The target is 3-dehydroquinate dehydratase from Buchnera aphidicola subsp. Acyrthosiphon pisum.

Target sequence: MKNNINILLINGPNLNLLGTRETEIYGDITLPDLLKNLEKRAKKLNMSLKHIQSNAEHVLIDKIHSSRKNINYIIINPAAFTHTSIAIRDALIAVEIPFIEIHISNIYSREDFRSHSWLSDISQGVICGLGLDGYHWALETISNRLIHLK

Starting minibinder sequence: DSSFPYFILFDDPRVKKIVIALKKDEDGKNYLVNIFELDGKEYVIILNEDGEIVYTDADNADIDESSIRIKRLD

The two are predicted to dock like this:
């Protein structure tokens, strides 16, 4: 019997406003619409996508902890928590689930990105500046890595 | 908005951490900068909007060229 591959997508603060503000930068696709598209892509890749968005740090930490038994890979857009949350960093270390960090905007155009992400050094990858396509490419990357593992 | 039609998939399981960023040149053209780690060393591949490699130092990497696949989204 094959086990399902379960992906958890985590979106940090203010990403619930996606598609309703700053549409010149982030587009007009809402978070619910994005999630529907990502669920469809994950299904085509034989993966199940679970997701959470919260502005509350502890909600995200508790979700990471509860993922220990049933989540194979995490995609995280930490938003502002990128620069502030040692607690999310420690939660990801503790559960030992591999993850890809994503950002909609291009944070690498600024010199301080590398010194201000609490997650990037422990991640399996960082994708930034590709808008919403970054979420899709994170799924494709995870699928490809899992195919090429034993 | 920031869209790029190509992406790199790494088939080799020895490829570890990847960093991918969209960059613009002085003329406003987009490039995809891909940094990947293999055997503790970092390598760079930069793509233009046609999916062509415009810079790389990965020629010196101990990796099969066919395992580095440039793909379009959809």
């Amino acid at each position: 019997m094959k086990n399902n591959i379960n992906i958890l997508l985590i979106n940090g603060p203010n990403l619930n406003l996606l598609g309703t503000r700053e549409t010149e930068i982030y587009g007009d696709i809402t978070l619910p619409d994005l999630l529907k598209n990502l669920e469809k892509r994950a299904k085509k890749l034989n993966m199940s996508l679970k997701h959470i968005q919260s502005n509350a740090e502890h909600v995200l930490i508790d979700k990471i902890h509860s993922s220990r038994k049933n989540i194979n890979y995490i995609i995280i857009n930490p938003a502002a928590f990128t620069h502030t949350s040692i607690a999310i960093r420690d939660a990801l270390i503790a559960v030992e689930i591999p993850f890809i960090e994503i950002h909609i905007s291009n944070i690498y155009s600024r010199e301080d990105f590398r010194s201000h992400s609490w997650l990037s050094d422990i991640s399996q990858g960082v994708i930034c500046g590709l808008g919403l396509d970054g979420y899709h490419w994170a799924l494709e990357t995870i699928s490809n890595r899992l195919i090429h593992l034993k | 908005d920031s869209s790029f039609p190509y992406f790199i998939l790494f088939d080799d399981p020895r490829v570890k951490k990847i960093v991918i960023a969209l960059k613009k040149d002085e003329d406003g053209k987009n490039y995809l900068v891909n940094i990947f780690e293999l055997d503790g060393k970092e390598y760079v591949i930069i793509l233009n909007e046609d999916g062509e490699i415009v810079y790389t130092d990965a020629d010196n990497a101990d990796i099969d060229e066919s395992s580095i696949r440039i793909k379009r989204l959809d």

None of these binders has been made or assayed; all structures and binding effects are predictions.

## Mutant 1: positions 16 and 20

Changing the binder's lysine 16 to serine and isoleucine 20 to arginine gives far lower predicted affinity than the starting design, which remains the baseline. Originally, Lys16 hydrogen-bonds through its backbone to target Arg145, while Ile20 pairs with the target strand at Val126 and Cys128 and rests against Ile127. The mutant cannot be placed reliably. A charge beside target Ile127 is a plausible cause, but neither substitution is isolated.

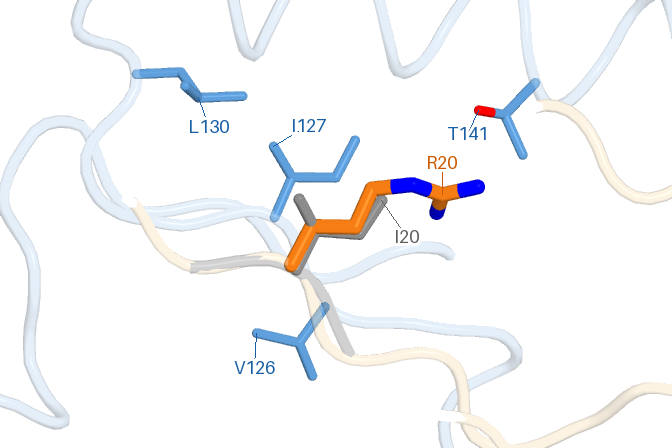
Binder isoleucine 20 to arginine, with the old side chain gray, the new one orange, and target Val126, Ile127, Leu130 and Thr141 blue. These views use one predicted model apiece and draw its polar contacts as dashes; the text follows the consensus of the predictions, so the two can differ.

## Mutant 2: positions 29 and 60

With lysine 29 to arginine and asparagine 60 to lysine, predicted affinity is essentially unchanged, and the baseline stays. Neither site, one in the third strand and one in a loop, touches the target consistently before or after. Binder Lys23 gains contacts while Leu9 and Val19 lose some, with no evident net effect.

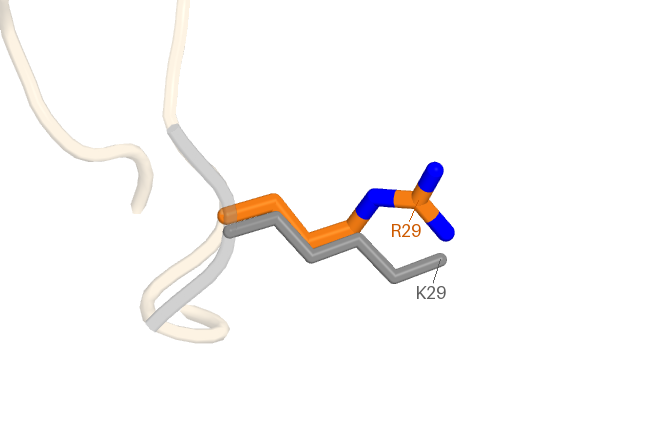
Binder lysine 29 to arginine, with no target residue near enough to draw.

## Mutant 3: positions 22 and 73

Leucine 22 to phenylalanine and leucine 73 to phenylalanine sharply lower predicted affinity. In the baseline, Leu22 of the second strand lies against the target's Gly129 and Leu130 loop, and Leu73, in the binder's tail, nestles among target Arg41, Asp133, His136 and Trp137. No dependable complex emerges for the mutant. A rigid ring may fit poorly at either site.

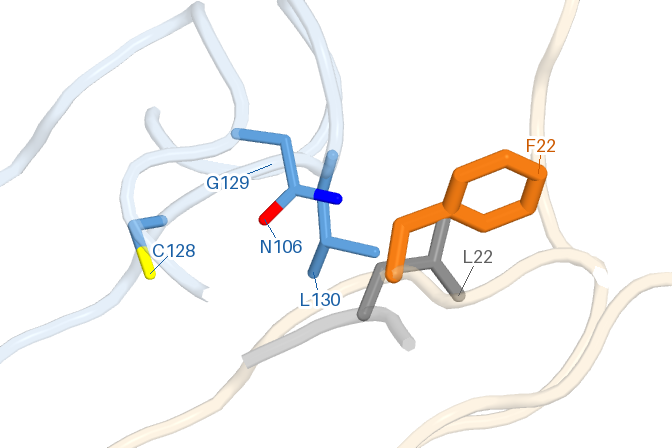
Binder leucine 22 to phenylalanine beside target Asn106, Cys128, Gly129 and Leu130.

## Mutant 4: positions 1 and 73

This mutant combines aspartate 1 to lysine with leucine 73 to aspartate, and its predicted affinity is far lower. Its binding geometry is uncertain. Binder Asp1 has no lasting contact to lose, so suspicion falls on position 73, where a carboxylate replaces a hydrophobic group next to target Trp137 and the acidic Asp133.

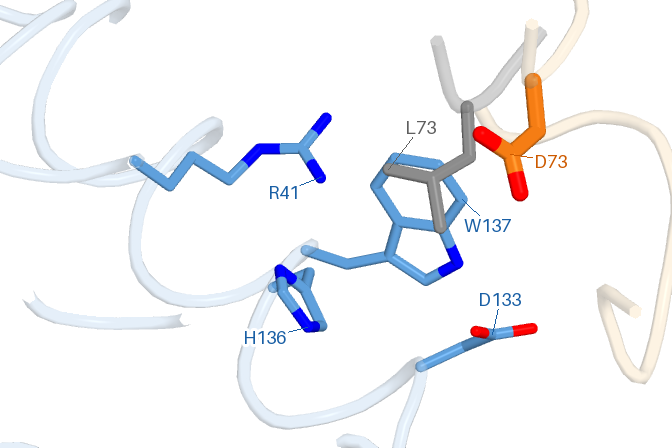
Binder leucine 73 to aspartate among target Arg41, Asp133, His136 and Trp137.

## Mutant 5: positions 7 and 73

After phenylalanine 7 to asparagine and leucine 73 to glutamine, predicted affinity is much lower. Baseline Phe7, in the first strand, covers target Ile127, Leu130 and Trp137, so both substitutions turn hydrophobic neighbours of Trp137 into polar amides. That may explain why the binder finds no convincing placement, though the share of each is unknown.

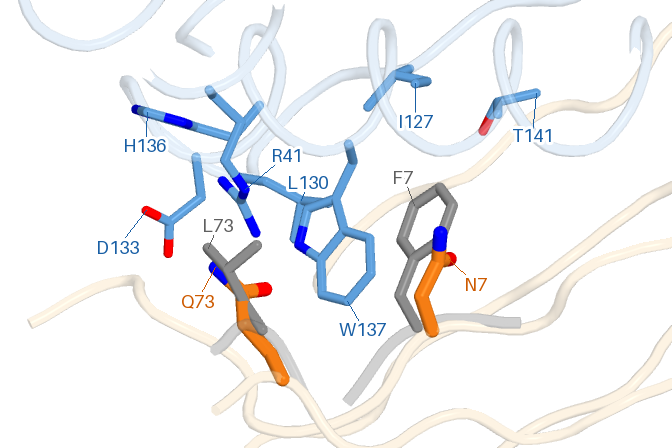
Binder leucine 73 to glutamine and phenylalanine 7 to asparagine, with target residues including Ile127, Leu130, His136 and Trp137.

## Mutant 6: positions 22 and 74

Leucine 22 to alanine with aspartate 74 to arginine makes predicted affinity slightly higher. Ala22 preserves the backbone hydrogen bonds to target Asn106 and Cys128 and still meets Gly129 and Leu130. At the binder's C terminus, Asp74 only grazes target Arg41, whereas Arg74 forms a salt bridge with target Asp133, a possible source of the gain. Both substitutions enter the baseline.

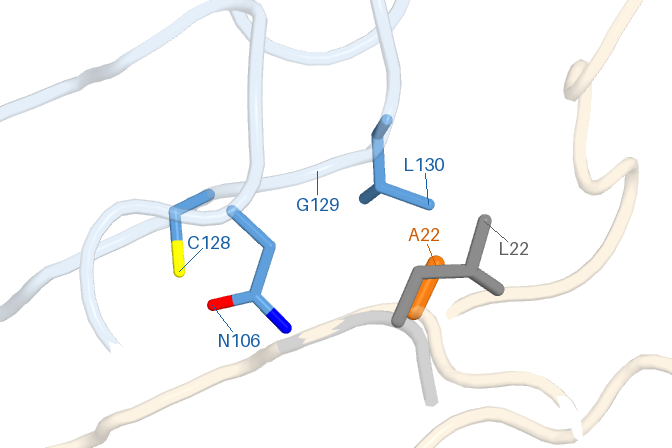
Binder leucine 22 to alanine beside target Asn106, Cys128, Gly129 and Leu130.

## Mutant 7: positions 71 and 72

Substituting lysine 71 to tyrosine and arginine 72 to tryptophan, in the sixth strand, leaves predicted affinity far lower. Baseline Lys71 lies along target Trp137 and forms a salt bridge with Glu140, while binder Arg72 hardly reaches Trp137. Tyrosine cannot supply that charge pair, which may matter, but there is no trustworthy mutant complex to inspect.

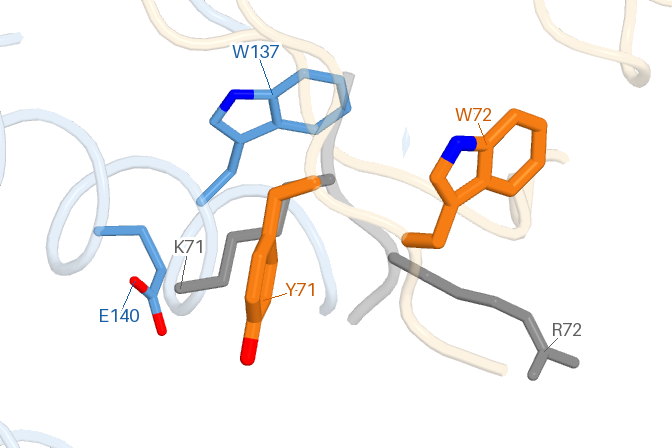
Binder lysine 71 to tyrosine and arginine 72 to tryptophan near target Trp137 and Glu140.

## Mutant 8: positions 7, 20 and 22

The substitutions are phenylalanine 7 to valine, isoleucine 20 to valine and alanine 22 to leucine. Predicted affinity is lower. Val7 retains target Trp137 but no longer reaches Ile127 or Leu130, while binder Val20 and Leu22 preserve the strand pairing. Binder Ser3, Asp11 and Lys17 also lose contacts as others form, so reduced packing at position 7 is only one candidate cause.

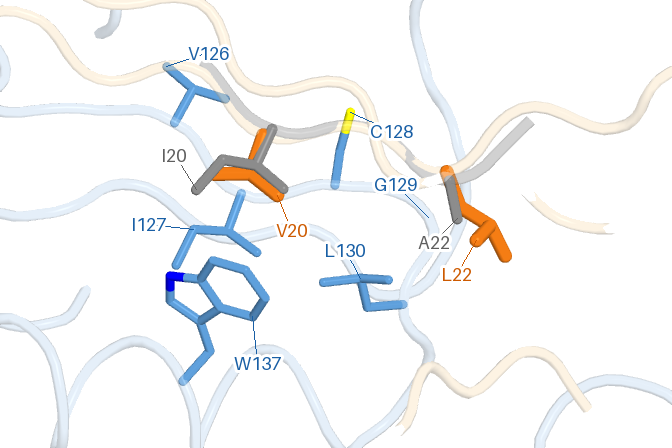
Binder isoleucine 20 to valine and alanine 22 to leucine, with target Val126 through Leu130 and Trp137.

## Mutant 9: position 21

Alanine 21 to isoleucine, on its own, yields higher predicted affinity. The alanine, in the second strand, only skims target Asn106 and Cys128, whereas isoleucine packs against target Tyr108 and Cys128. The larger hydrophobic group probably fills unused space beside the paired strands, outweighing the loss of binder Ala22's hydrogen bond to target Asn106. Binder Phe7 meanwhile trades target Ile127 and Leu130 for Glu140. Ile21 is carried forward.

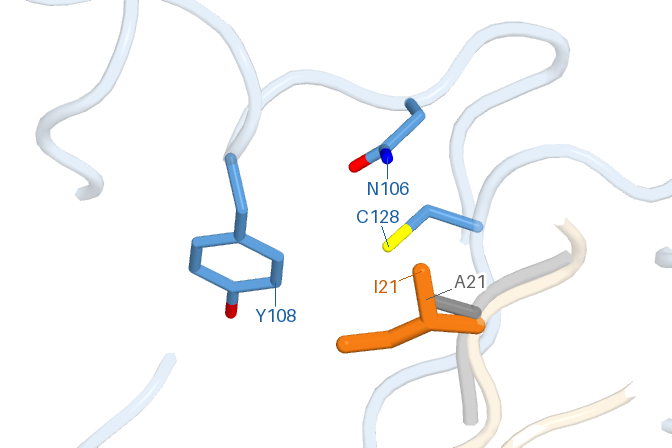
Binder alanine 21 to isoleucine with target Asn106, Tyr108 and Cys128.

## Mutant 10: positions 6 and 72

For tyrosine 6 to leucine plus arginine 72 to tryptophan, predicted affinity is much lower. These strand positions at most brush target Trp137, before or after, so their own contacts do not explain the drop. Hydrogen bonds from binder Asp11 to target Asn144 and from binder Lys16 to target Arg145 disappear, suggesting an indirect effect.

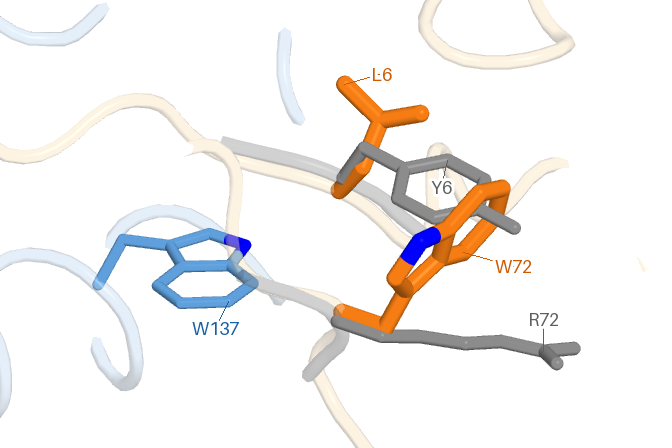
Binder tyrosine 6 to leucine and arginine 72 to tryptophan near target Trp137.

## Mutant 11: positions 7, 17 and 22

Together, phenylalanine 7 to leucine, lysine 17 to leucine and alanine 22 to tyrosine give far lower predicted affinity. Leu7 keeps the same partners as Phe7. Leu17 gives up lysine's hydrogen bond to the backbone of target Ser120 and pairs with target Val126 in place of binder Ile18. Tyr22 loses the backbone bond to target Cys128. The second strand seems to slip out of register, though the responsible substitution is unclear.

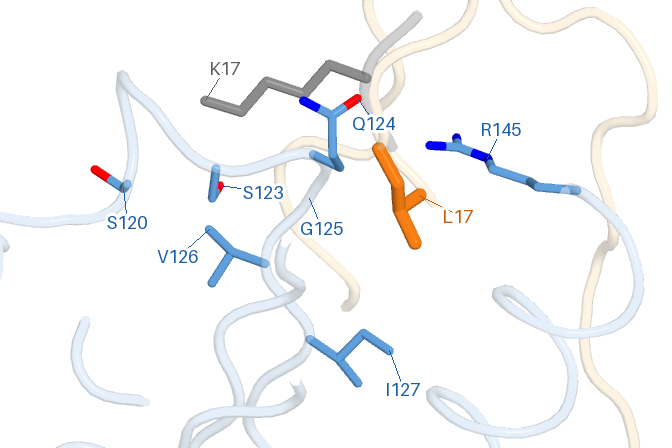
Binder lysine 17 to leucine with target Ser120, Ser123 through Ile127, and Arg145.

## Mutant 12: positions 11 and 73

Aspartate 11 to glutamine and leucine 73 to aspartate lower predicted affinity. Gln11, in a loop, stays against target His148 but lacks the hydrogen bond to Asn144. Asp73 still touches target Trp137 and gains a salt bridge with Arg41, yet loses packing against Asp133 and His136 and sits near the like-charged Glu140. The new charge pair apparently cannot cover these costs.

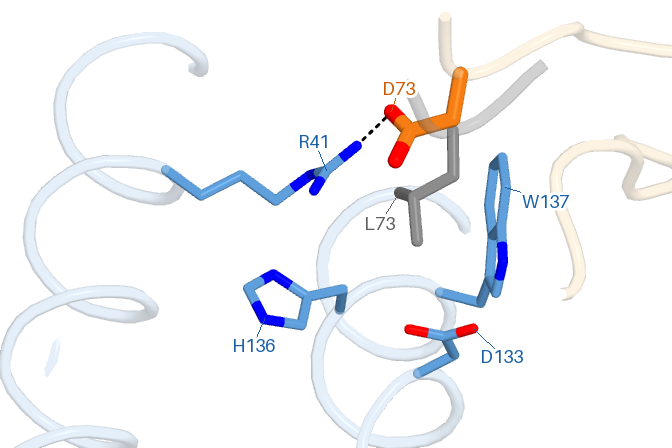
Binder leucine 73 to aspartate among target Arg41, Asp133, His136 and Trp137.

## Mutant 13: positions 7 and 11

When phenylalanine 7 to tyrosine accompanies aspartate 11 to serine, predicted affinity is far lower. Tyr7 lies against target Trp137 and Glu140, as phenylalanine does. Ser11 loses both the hydrogen bond to target Asn144 and the packing against His148, perhaps because it is too short. The contacts therefore implicate position 11.

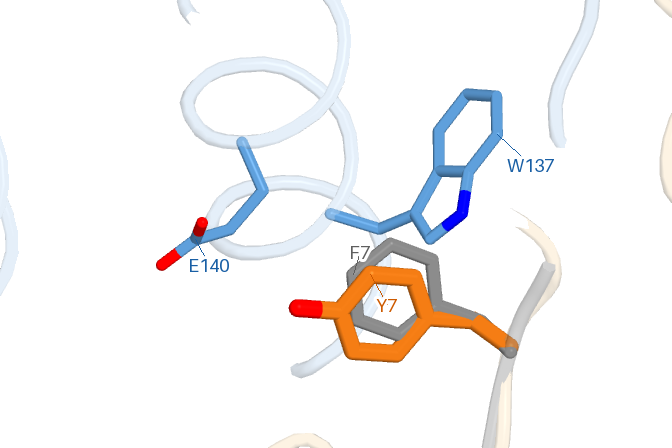
Binder phenylalanine 7 to tyrosine beside target Trp137 and Glu140.

## Mutant 14: position 11

Aspartate 11 to histidine alone results in lower predicted affinity. Local contacts do not account for this, since His11 still bonds to target Asn144 and adds hydrogen bonds to His148. Elsewhere, binder Arg69 loses its bond to target Asn144, and binder Ser3 its bond to target Asp133. Replacing the small acid with a ring may unsettle the wider interface.

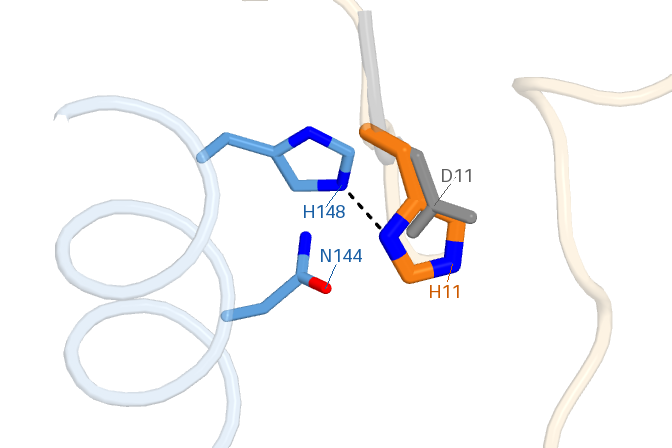
Binder aspartate 11 to histidine with target Asn144 and His148.

## Mutant 15: position 7

By itself, phenylalanine 7 to tyrosine leaves predicted affinity about level, and the baseline keeps Phe7. Either ring rests on target Trp137 and Glu140, and the added hydroxyl finds no hydrogen-bond partner on the target. This points to aspartate 11 to serine as the source of the large loss in mutant 13.

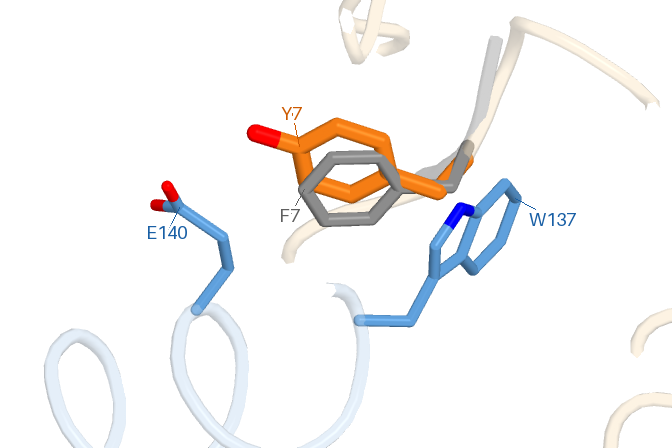
Binder phenylalanine 7 to tyrosine next to target Trp137 and Glu140.

## Mutant 16: positions 4 and 29

With phenylalanine 4 to arginine and lysine 29 to arginine, predicted affinity is higher. Phe4, in the N-terminal loop, makes only glancing contact. Arg4 forms a salt bridge with target Asp133 and a hydrogen bond with His136, despite the nearby positive charge of target Arg41. Binder Ser3 and Arg74 give up their bonds to that aspartate. Arg29 has no stable target contact, making Arg4 the likelier contributor. Both join the baseline.

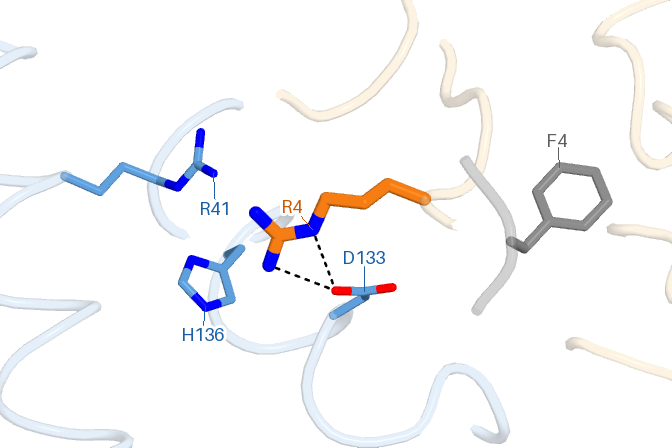
Binder phenylalanine 4 to arginine, with the old binder overlaid on the new pose, near target Arg41, Asp133 and His136.

## Mutant 17: positions 4 and 22

Reverting arginine 4 to phenylalanine and alanine 22 to leucine brings predicted affinity lower. Leu22 makes the same contacts as alanine, while Phe4 forfeits the bonds to target Asp133 and His136. Since Arg29 is still present, this supports a role for Arg4, although the leucine may also cost something.

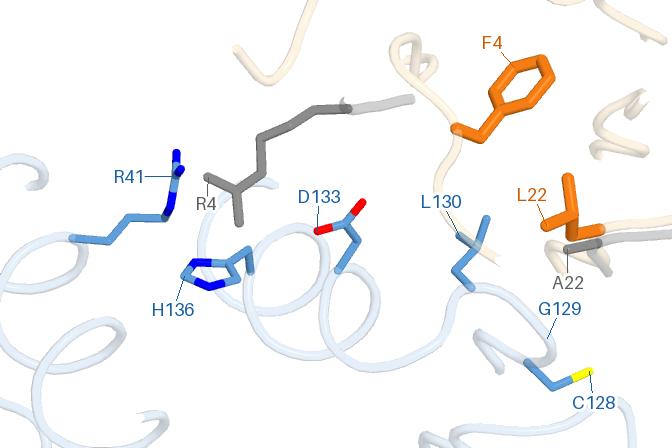
Binder alanine 22 to leucine and arginine 4 to phenylalanine, with target Arg41, Cys128 through Leu130, Asp133 and His136.

## Mutant 18: positions 7, 16 and 22

Phenylalanine 7 to glycine, lysine 16 to glutamate and alanine 22 to methionine produce higher predicted affinity. Gly7 nearly loses touch with target Trp137, while binder Leu9 takes up packing against target Glu140. Glu16 keeps the backbone hydrogen bond to target Arg145 and adds one to Gln124, and its negative charge may suit that arginine. Met22 has the same partners as alanine. No single substitution can be credited, but the ring at position 7 is dispensable in this combination. All three pass into the baseline.

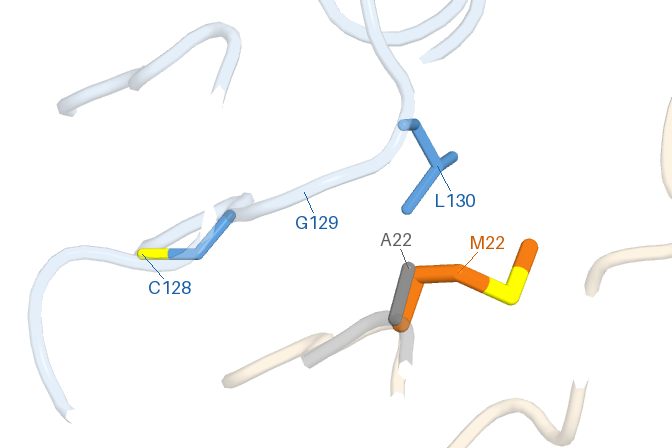
Binder alanine 22 to methionine beside target Cys128, Gly129 and Leu130.

## Mutant 19: positions 4, 15 and 22

Following arginine 4 to histidine, valine 15 to aspartate and methionine 22 to histidine, predicted affinity is much lower. His4 lacks the salt bridge to target Asp133, and Asp15, in a loop, loses valine's backbone bond to target Arg145. His22 adds a hydrogen bond to the backbone of target Gly129, and binder Glu16 gains a salt bridge with target Arg145, but these apparently fail to compensate.

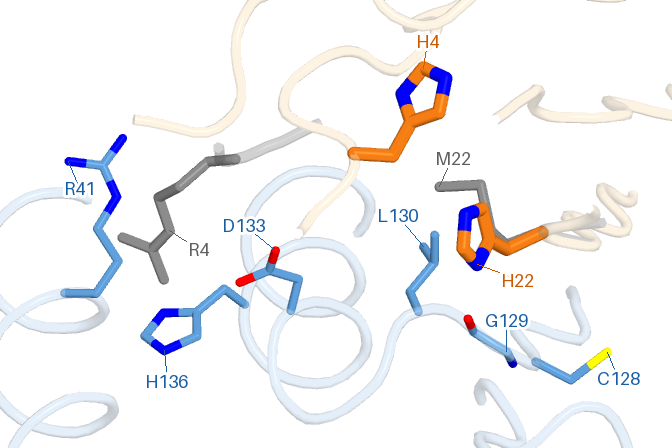
Binder methionine 22 to histidine and arginine 4 to histidine, with target Arg41, Cys128 through Leu130, Asp133 and His136.

## The resulting design

Mutant 18 is the best design overall, with far higher predicted affinity than the start and a confidently modelled interface. It differs from the start by Arg4, Gly7, Glu16, Ile21, Met22, Arg29 and Arg74.

Final sequence: DSSRPYGILFDDPRVEKIVIIMKKDEDGRNYLVNIFELDGKEYVIILNEDGEIVYTDADNADIDESSIRIKRLR

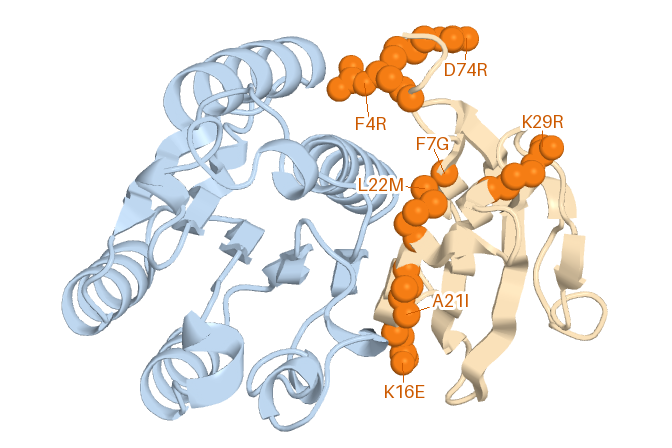
The whole final complex, with the target pale blue, the binder pale orange and side chains that differ from the start as orange spheres.

## What the predictions favor

The predictions favor a binder strand whose backbone, at positions 18, 20 and 22, pairs with target Gln124, Val126 and Cys128. Hydrophobic side chains line it: binder Val19 on target Val126, Ile20 on target Ile127, and Ile21 on target Tyr108, the only gain traced to a lone substitution. Alanine, leucine and methionine all preserve the pairing at position 22. Designs with a ring there, or arginine at 20, fare much worse, though always alongside other changes.

Along the target helix from Asp133 to His148, the favored binder offers arginine at 4 for Asp133, leucines at 9 and 73 around Trp137, lysine at 71 for Glu140, and aspartate at 11 with arginine at 69 for Asn144. Binder position 7 need not be aromatic.

The computed results argue against serine or histidine at binder position 11 and, less directly, against replacing Leu73 or Lys17 or placing tryptophan at 72. They also caution against accepting a new hydrogen bond or salt bridge at the expense of established contacts.